A phenylalanine in one of the target's loops lay at the centre of the binding site, surrounded by side chains of the starting nanobody (VHH). The target was a GreA/GreB family elongation factor from Verrucomicrobium. All structures and effects on binding described here were computed, and are plausible estimates rather than measurements.

Target sequence: MKSSPLFAISQSDLHTLRTFLEHDDAFNPLDARERGLLVDRLREAKVVDDESKDGLSVAGLQTLVQVEDLSTSPPDRFDFTLVLPHEANFEDDQISILSPLGAAVFGRAAGTQVAMDSPTGTRRLQLLAVFKKAAIH

Starting nanobody: QVQLVESGGGLVQPGGRLRLSCAASGFTSLIKYTQWYRQSPGTERELVAAISSNELVIDYGDSVKGRFTISRDNAKTTVYLEMNSLKPEDTATYYCSAFINKENYWGRGTQVTVSS

The predicted pose of the binder on its target:
């Protein structure tokens, strides 16, 4: 089955992204291409309540995302925090929503499989779990 | 404990292409990220591209997005940088770096010169 899964975004993440897009500050301004990509994704996104079942299970901003790479044998586990582009720090596993990995998981629900395009081909990932960052203390 | 050897640099005309290689040896299983940096005279060293050993994290500097591609040869622990549509401003010494235990280990660099 080929599917184009629905993107879902929480109310709080929608507010954050709209504010981010409206206030292009001096620290890490988006270029025009990156802006267009975010606007397009927001235009198509399903909005869910933050405390709903869907809102708690979707990979959103400042969530700890756990994936398993099904393209390896044995499958590799990788955990990361999903962040805005200017907050990215791959050395601390803080991954931008505009990166290939971030774009593949952003707005997707725990328990689903996602595809990530890479230079060597499409990688298949199992989205194992999503946690709010505060719950991981 | 890890050694990095860059190759593939040289002189190329604008619009041309080059492929850089970074061959890692030693305790390569400890590498979390392999990165390409560059530095031209009078400028700060800047990140060009990065790839994690699991290949799930890939990042590019703004000035090279869409023109450069980082990739990895899993069998040989070699990381490549495919550079297309080269411009004079891409002229720099290119350095390979491996991130291990919160530290970067550096190769000696390879020169890329884009000139007509």
């Amino acid at each position: 089955m080929k599917s184009s899964p629905l993107f879902a975004i929480s109310q709080s993440d929608l507010h954050t992204l709209r504010t981010f897009l409206e206030h292009d500050d001096a620290f890490n301004p988006l270029d025009a291409r990156e802006r267009g990509l975010l606007v397009d994704r927001l235009r198509e996104a399903k909005v869910v309540d933050d405390e709903s079942k869907d809102g708690l299970s979707v990979a959103g901003l400042q969530t700890l995302v756990q994936v398993e790479d099904l393209s390896t044998s044995p499958p590799d586990r990788f955990d990361f925090t999903l962040v805005l582009p200017h907050e990215a720090n791959f050395e601390d596993d803080q991954i931008s929503i505009l990166s290939p990995l971030g774009a593949a998981v952003f707005g997707r629900a725990a328990g689903t499989q996602v595809a990530m395009d890479s230079p060597t081909g499409t990688r298949r990932l199992q989205l194992l779990a999503v946690f709010k960052k505060a719950a991981i203390h | 404990q890890v050694q990095l050897v860059e190759s593939g640099g040289g002189l190329v005309q604008p619009g041309g292409r080059l492929r850089l290689s970074c061959a890692a040896s030693g305790f390569t299983s400890l590498i979390k990220y392999t990165q390409w940096y560059r530095q031209s005279p009078g400028t700060e060293r800047e990140l060009v591209a990065a790839i994690s050993s699991n290949e799930l994290v890939i990042d590019y500097g703004d000035s090279v997005k869409g023109r450069f591609t980082i990739s990895r040869d899993n069998a040989k622990t070699t990381v490549y940088l495919e550079m297309n549509s080269l411009k004079p401003e891409d002229t720099a010494t290119y350095y390979c770096s491996a991130f291990i235990n919160k530290e970067n280990y550096w190769g000696r660099g390879t020169q890329v010169t884009v000139s007509s």

Residues were numbered sequentially along each chain, without an antibody numbering scheme. The phenylalanine, Phe90, met the binder's Tyr33, Gln35, Leu47 and Ala50, while CDR2 lay against a surface that included target Phe78, Ile95 and Pro119. Binder Lys32, Glu55 and Lys65 formed salt bridges with target Asp93, Arg123 and Glu34, respectively. Each step was made on the best design so far, termed the parent.

## Step 1: Ile58Tyr and Asp59Gln

In CDR2, Ile58Tyr replaced a residue resting on target Pro119, and Asp59Gln one that only grazed target Phe90. Grafting both onto the parent improved its predicted grip, and they were carried forward. Tyr58 lay against target Ser118 and Pro119, and Gln59 against Phe90, although binder Leu56 lost touch with target Asp69. Aromatic rings often stack well on proline, but the paired replacements could not be credited separately.

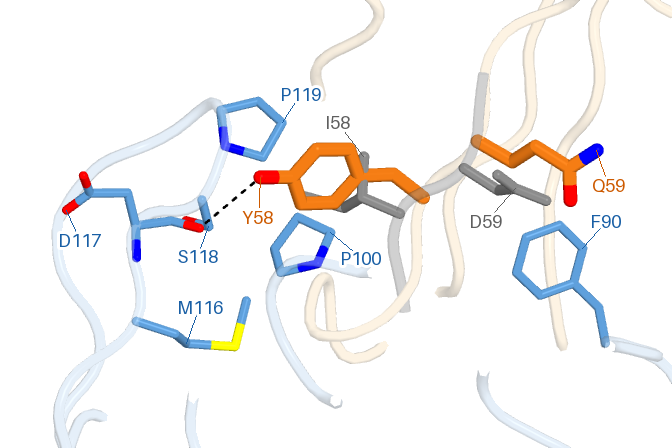
Ile58Tyr and Asp59Gln, with old side chains in gray, new ones in orange and target residues, including Phe90, Ser118 and Pro119, in blue. Throughout, dashed lines are the polar contacts of just the one model drawn; some don't hold up in repeat predictions, and the text doesn't count them.

## Step 2: Val57Met

Val57Met lengthened a CDR2 side chain that touched target Phe78 and Ile95. The variant's predicted binding was judged far worse than the parent's, and it was set aside. Met57 kept both partners and also reached target Phe90, while binder Glu55 and Leu56 gained contacts with target Thr120 and Asp69. These additions did not explain the loss.

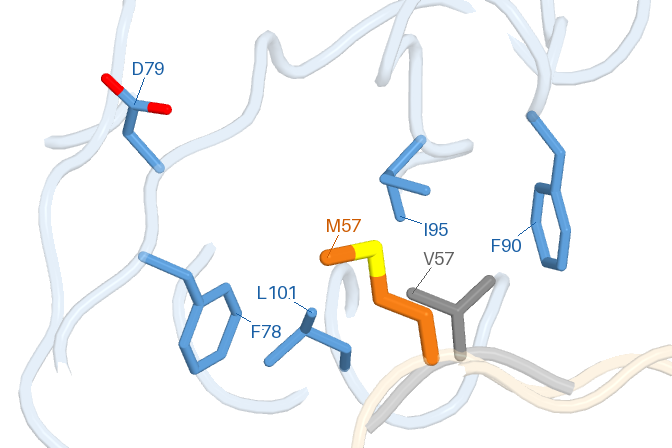
Val57Met beside target Phe78, Phe90 and Ile95.

## Step 3: Ala50Tyr

Ala50Tyr put an aromatic ring in CDR2 where a methyl group had met target Phe90. The resulting complex was predicted to be tighter, and the variant became the parent. Tyr50 also lay against Phe90, while binder Gln59 ceased to do so. The larger side chain probably covered the target's ring more fully than alanine could.

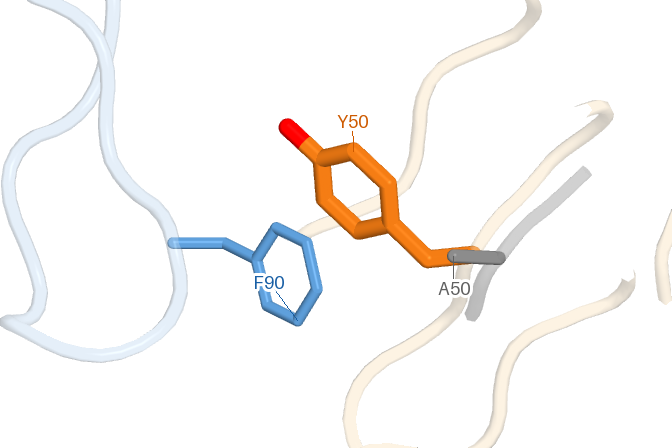
Ala50Tyr next to target Phe90.

## Step 4: Leu56Ile

Leu56Ile altered a CDR2 residue lodged among target Asp69, Phe78, Arg123 and Leu125. The replacement greatly loosened the modelled grip and was discarded. The variant could not be placed reliably on the target, so its contacts were unknown. Isoleucine is as large as leucine but branches nearer the backbone, which suggested that shape mattered here.

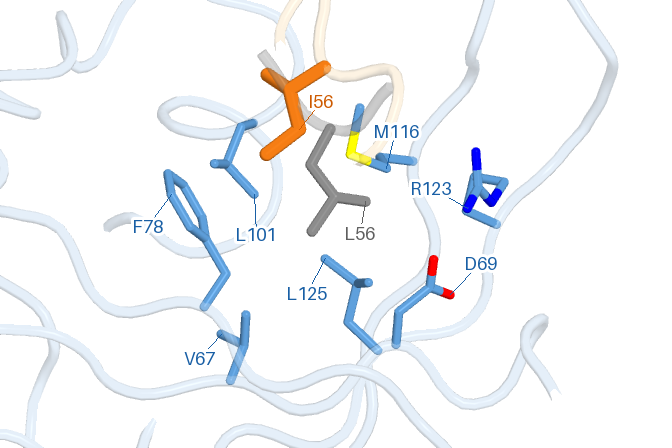
Leu56Ile laid onto the parent's pose, among target Asp69, Phe78, Arg123 and Leu125.

## Step 5: Tyr58Glu

Tyr58Glu replaced a ring that, in this parent, contacted target Pro100, Asp117, Ser118 and Pro119 and hydrogen-bonded to the Asp117 backbone. Computed binding was judged far worse, so tyrosine stayed. No dependable binding arrangement emerged. Glutamate presumably lacked the flat surface suited to the prolines, and its charge may have been unwelcome near Asp117.

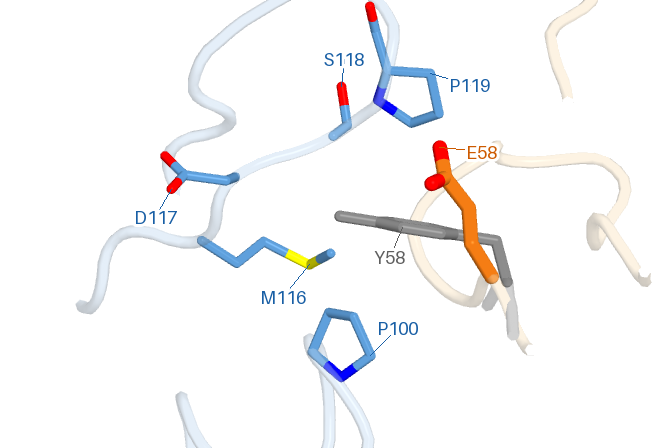
Tyr58Glu superimposed on the parent's pose, with target Pro100, Asp117 and Pro119.

## Step 6: Phe99Leu

In CDR3, Phe99Leu exchanged a ring lying against target Glu91 for an aliphatic side chain. The complex was predicted to be about as tight as before, and the parent was retained. Leu99 still touched Glu91, although binder Asn104 lost its hydrogen bond to that residue. Neither the ring nor that bond appeared essential.

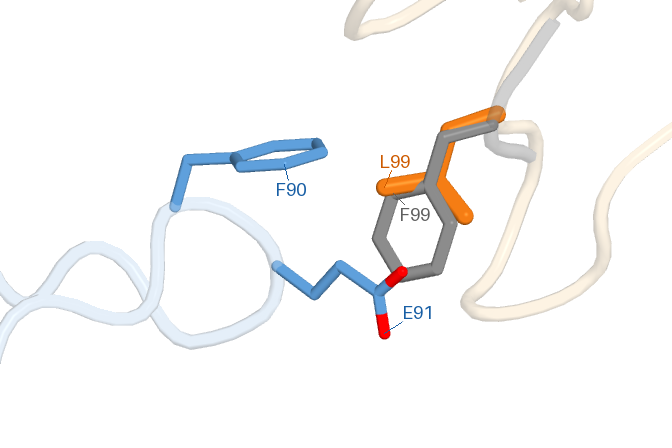
Phe99Leu near target Phe90 and Glu91.

## Step 7: Tyr33Leu

Tyr33Leu changed a CDR1 residue that leaned on target Phe90 and hydrogen-bonded both to its backbone and to target Asp93. Introducing it weakened the predicted grip sharply, and it was dropped. Leu33 still touched Phe90 but made neither bond. Despite some new contacts elsewhere, binder Gln35 left Phe90, and the hydrogen bonds from binder Asn54 and Asn104 to target Arg123 and Glu91 disappeared. The tyrosine hydroxyl may therefore have kept the wider interface in register.

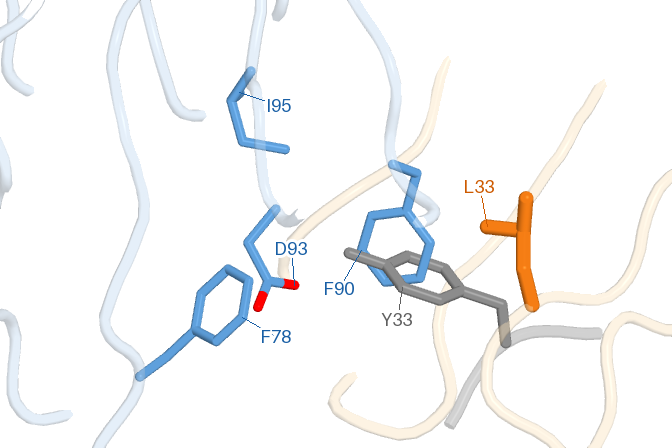
Tyr33Leu with target Phe78, Phe90, Asp93 and Ile95.

## Step 8: Leu56Asn

Leu56Asn placed an amide where leucine contacted target Asp69, Phe78, Arg123 and Leu125. Against the parent, its predicted binding was far poorer, and leucine was kept. The variant's position on the target was uncertain. Asparagine branches like leucine but is polar, so this result and that for isoleucine implied a need for both leucine's shape and its hydrophobicity.

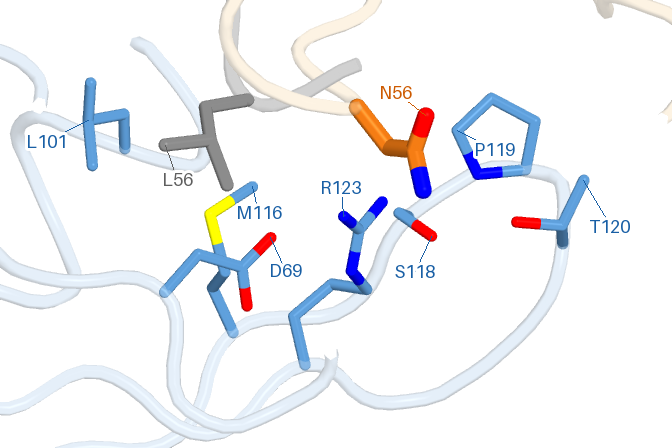
Leu56Asn laid onto the parent's pose, near target Asp69, Met116 and Arg123.

## Step 9: Tyr58Ile

Tyr58Ile restored the starting residue in place of the ring that spanned target Pro100 and Asp117 to Pro119. The complex was expected to be far looser, and the parent stood. No trustworthy placement was found, although the starting design had accommodated isoleucine among different neighbours. Since isoleucine is uncharged, loss of the ring and its hydroxyl offered an explanation that also covered glutamate.

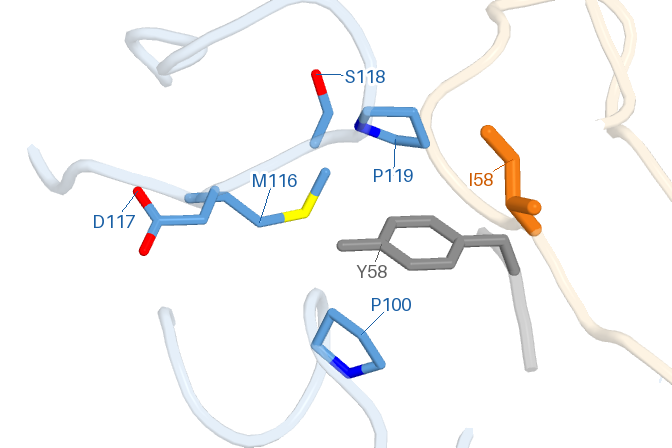
Tyr58Ile beside target Pro100, Asp117, Ser118 and Pro119.

## Step 10: Val57Met

Val57Met was made on the parent bearing Tyr50, in which valine still touched target Phe78 and Ile95. The graft strengthened the predicted grip and was carried forward. Met57 kept those partners and reached Leu101 in a target helix. Binder Leu47 met target Phe90, Gln59 met target Ser99, and Leu56 exchanged target Leu125 for Met116.

Only Ala50Tyr distinguished this background from that of step 2. Tyr50 may have occupied the space beside Phe90 and steered the flexible methionine toward Leu101, turning a costly replacement into a useful one.

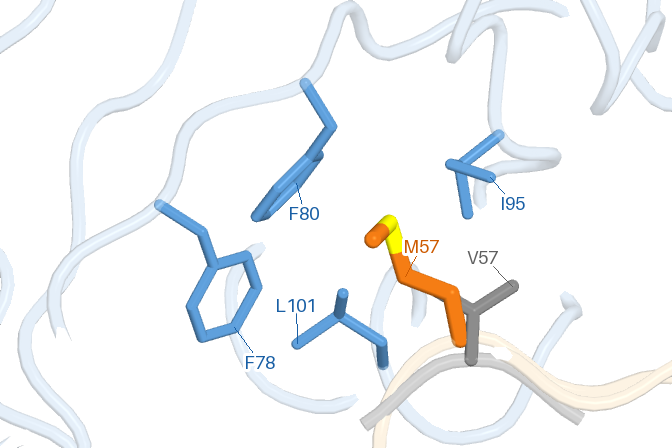
Val57Met among target Phe78, Phe80, Ile95 and Leu101.

## Step 11: Glu55Pro

Glu55Pro replaced the CDR2 residue that formed a salt bridge with target Arg123 and a hydrogen bond with target Thr120. Modelled binding was judged far worse than the parent's, and the variant was rejected. Pro55 made no lasting contact with the target. Binder Tyr33 also lost its hydrogen bonds, and Gln35 its contact with target Phe90. Besides removing the charge, proline probably reshaped the loop and shifted the binder.

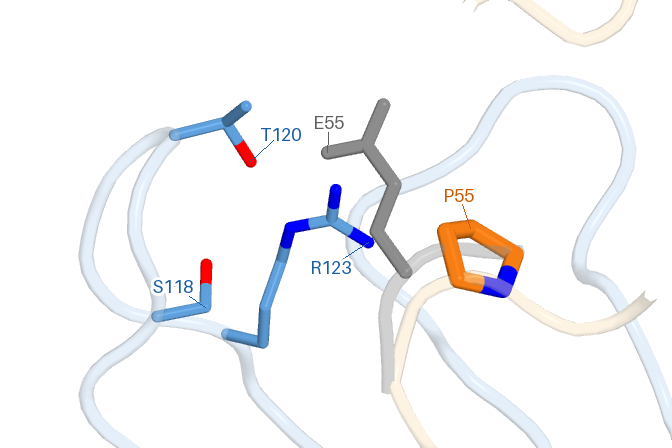
Glu55Pro near target Ser118, Thr120 and Arg123.

## Step 12: Gln59Asp

Gln59Asp returned the starting residue to a position that now touched target Ser99. The complex was predicted to be tighter, and this variant became the parent. Asp59 likewise touched Ser99, so the contacts left the gain unexplained. Together with step 9, the result suggested that tyrosine had supplied the benefit in step 1, although the background had since changed.

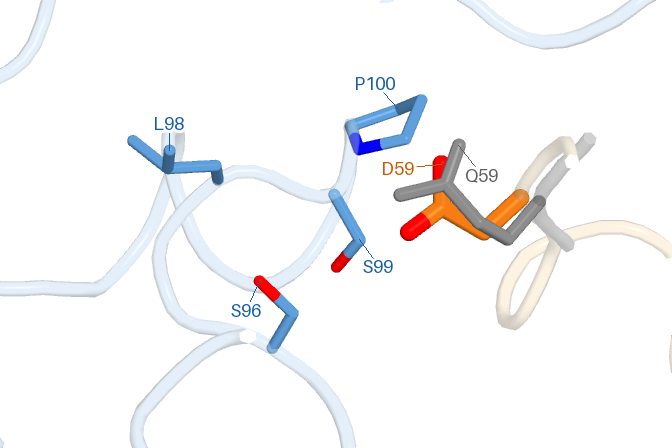
Gln59Asp with target Ser96, Leu98, Ser99 and Pro100.

## Step 13: Tyr58Val

Tyr58Val shortened the side chain that lay on target Pro100, Ser118 and Pro119 and bonded to the Asp117 backbone. It loosened the parent's predicted grip and was not kept. Val58 merely brushed target Ser99 and Pro100, and binder Glu55 lost its hydrogen bond to target Thr120. Valine apparently could match neither tyrosine's reach nor its hydrogen bonding.

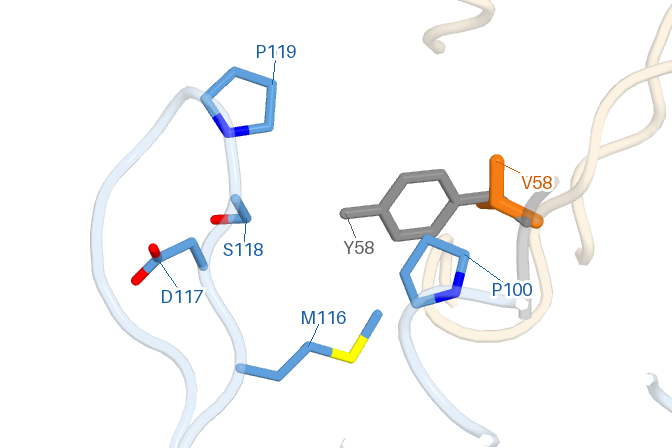
Tyr58Val beside target Pro100, Asp117 and Pro119.

## Step 14: Tyr33Arg

Tyr33Arg introduced a positive charge where tyrosine engaged target Phe90 and Asp93. The variant's computed binding was far worse, and the parent was unchanged. Arg33 touched target Phe90 and Glu91 but formed no salt bridge with Asp93 and neither of tyrosine's hydrogen bonds. Binder Phe99 and Asn104 also lost hold of Glu91. As with leucine, the likely deficit was a hydroxyl held in place by a rigid ring.

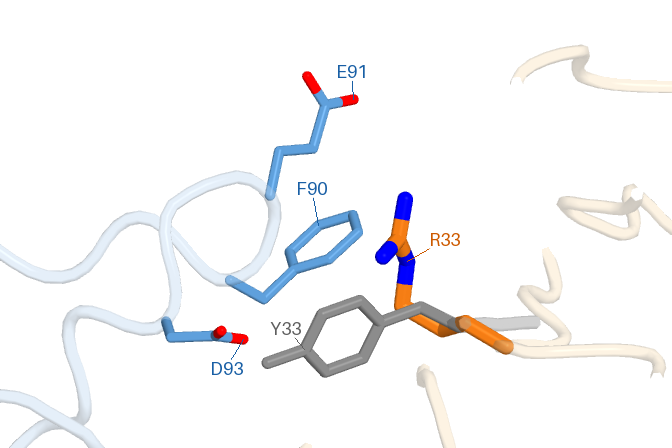
Tyr33Arg with target Phe90, Glu91 and Asp93.

## Step 15: Asn54Thr and Tyr58His

Asn54Thr changed a CDR2 residue whose backbone bonded to target Arg123, and Tyr58His changed the ring engaging target Pro100 and Asp117 to Pro119. The complex bearing both was predicted to be far looser, and neither was retained. Thr54 preserved the backbone bond, whereas His58 touched only Pro100. Elsewhere, binder Leu56 regained target Leu125, and binder Asp62 no longer lay near the like-charged target Glu34. The losses at position 58 seemed the likelier cause, but the replacements were not tested separately.

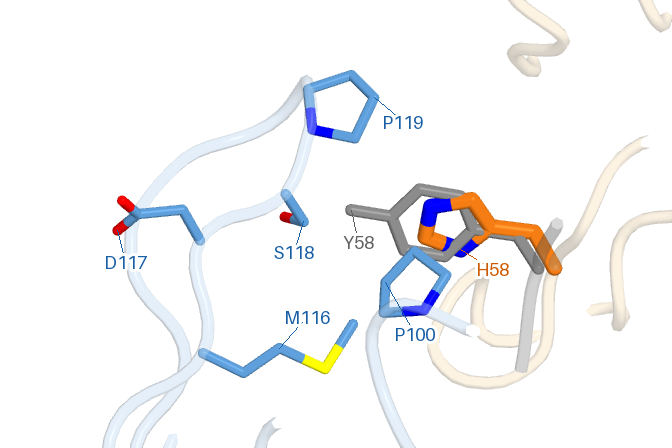
Tyr58His near target Pro100, Asp117, Ser118 and Pro119.

## The final design and the preferences of the site

The best design overall came from step 12. It differed from the start by Ala50Tyr, Val57Met and Ile58Tyr, and was predicted to bind far better, with a confidently modelled interface.

Final nanobody: QVQLVESGGGLVQPGGRLRLSCAASGFTSLIKYTQWYRQSPGTERELVAYISSNELMYDYGDSVKGRFTISRDNAKTTVYLEMNSLKPEDTATYYCSAFINKENYWGRGTQVTVSS

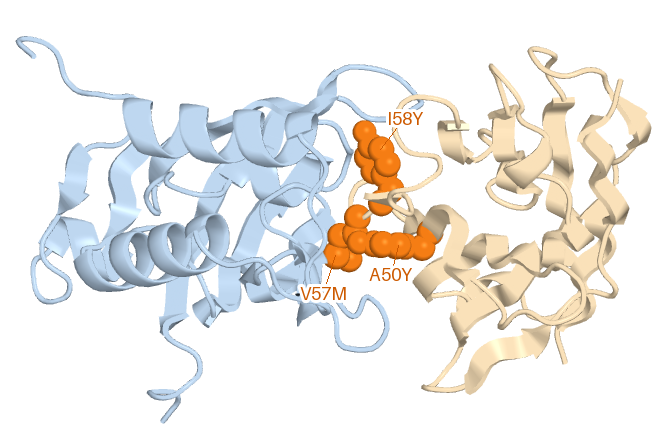
The final complex, with the target in pale blue, the binder in pale orange and side chains differing from the start as orange spheres.

The predictions favoured an interface carried by CDR2 and Tyr33 of CDR1. Around target Phe90, they preferred tyrosine at binder position 50, apparently for its surface, and at 33, where it also bonded to the target loop. Beside target Phe78, they favoured leucine at 56 and, only with Tyr50 present, methionine at 57, which in the final model touched target Phe78, Phe80 and Leu101. Position 58 was best served by a tyrosine spanning target Pro100 and Pro119 and bonding to the Asp117 backbone. Glutamate at 55 suited target Arg123, aspartate was preferred to glutamine at 59, and position 99 accepted phenylalanine or leucine.

The predictions argued against leucine or arginine at 33, proline at 55, isoleucine or asparagine at 56, methionine at 57 alongside Ala50, and every smaller side chain tried at 58.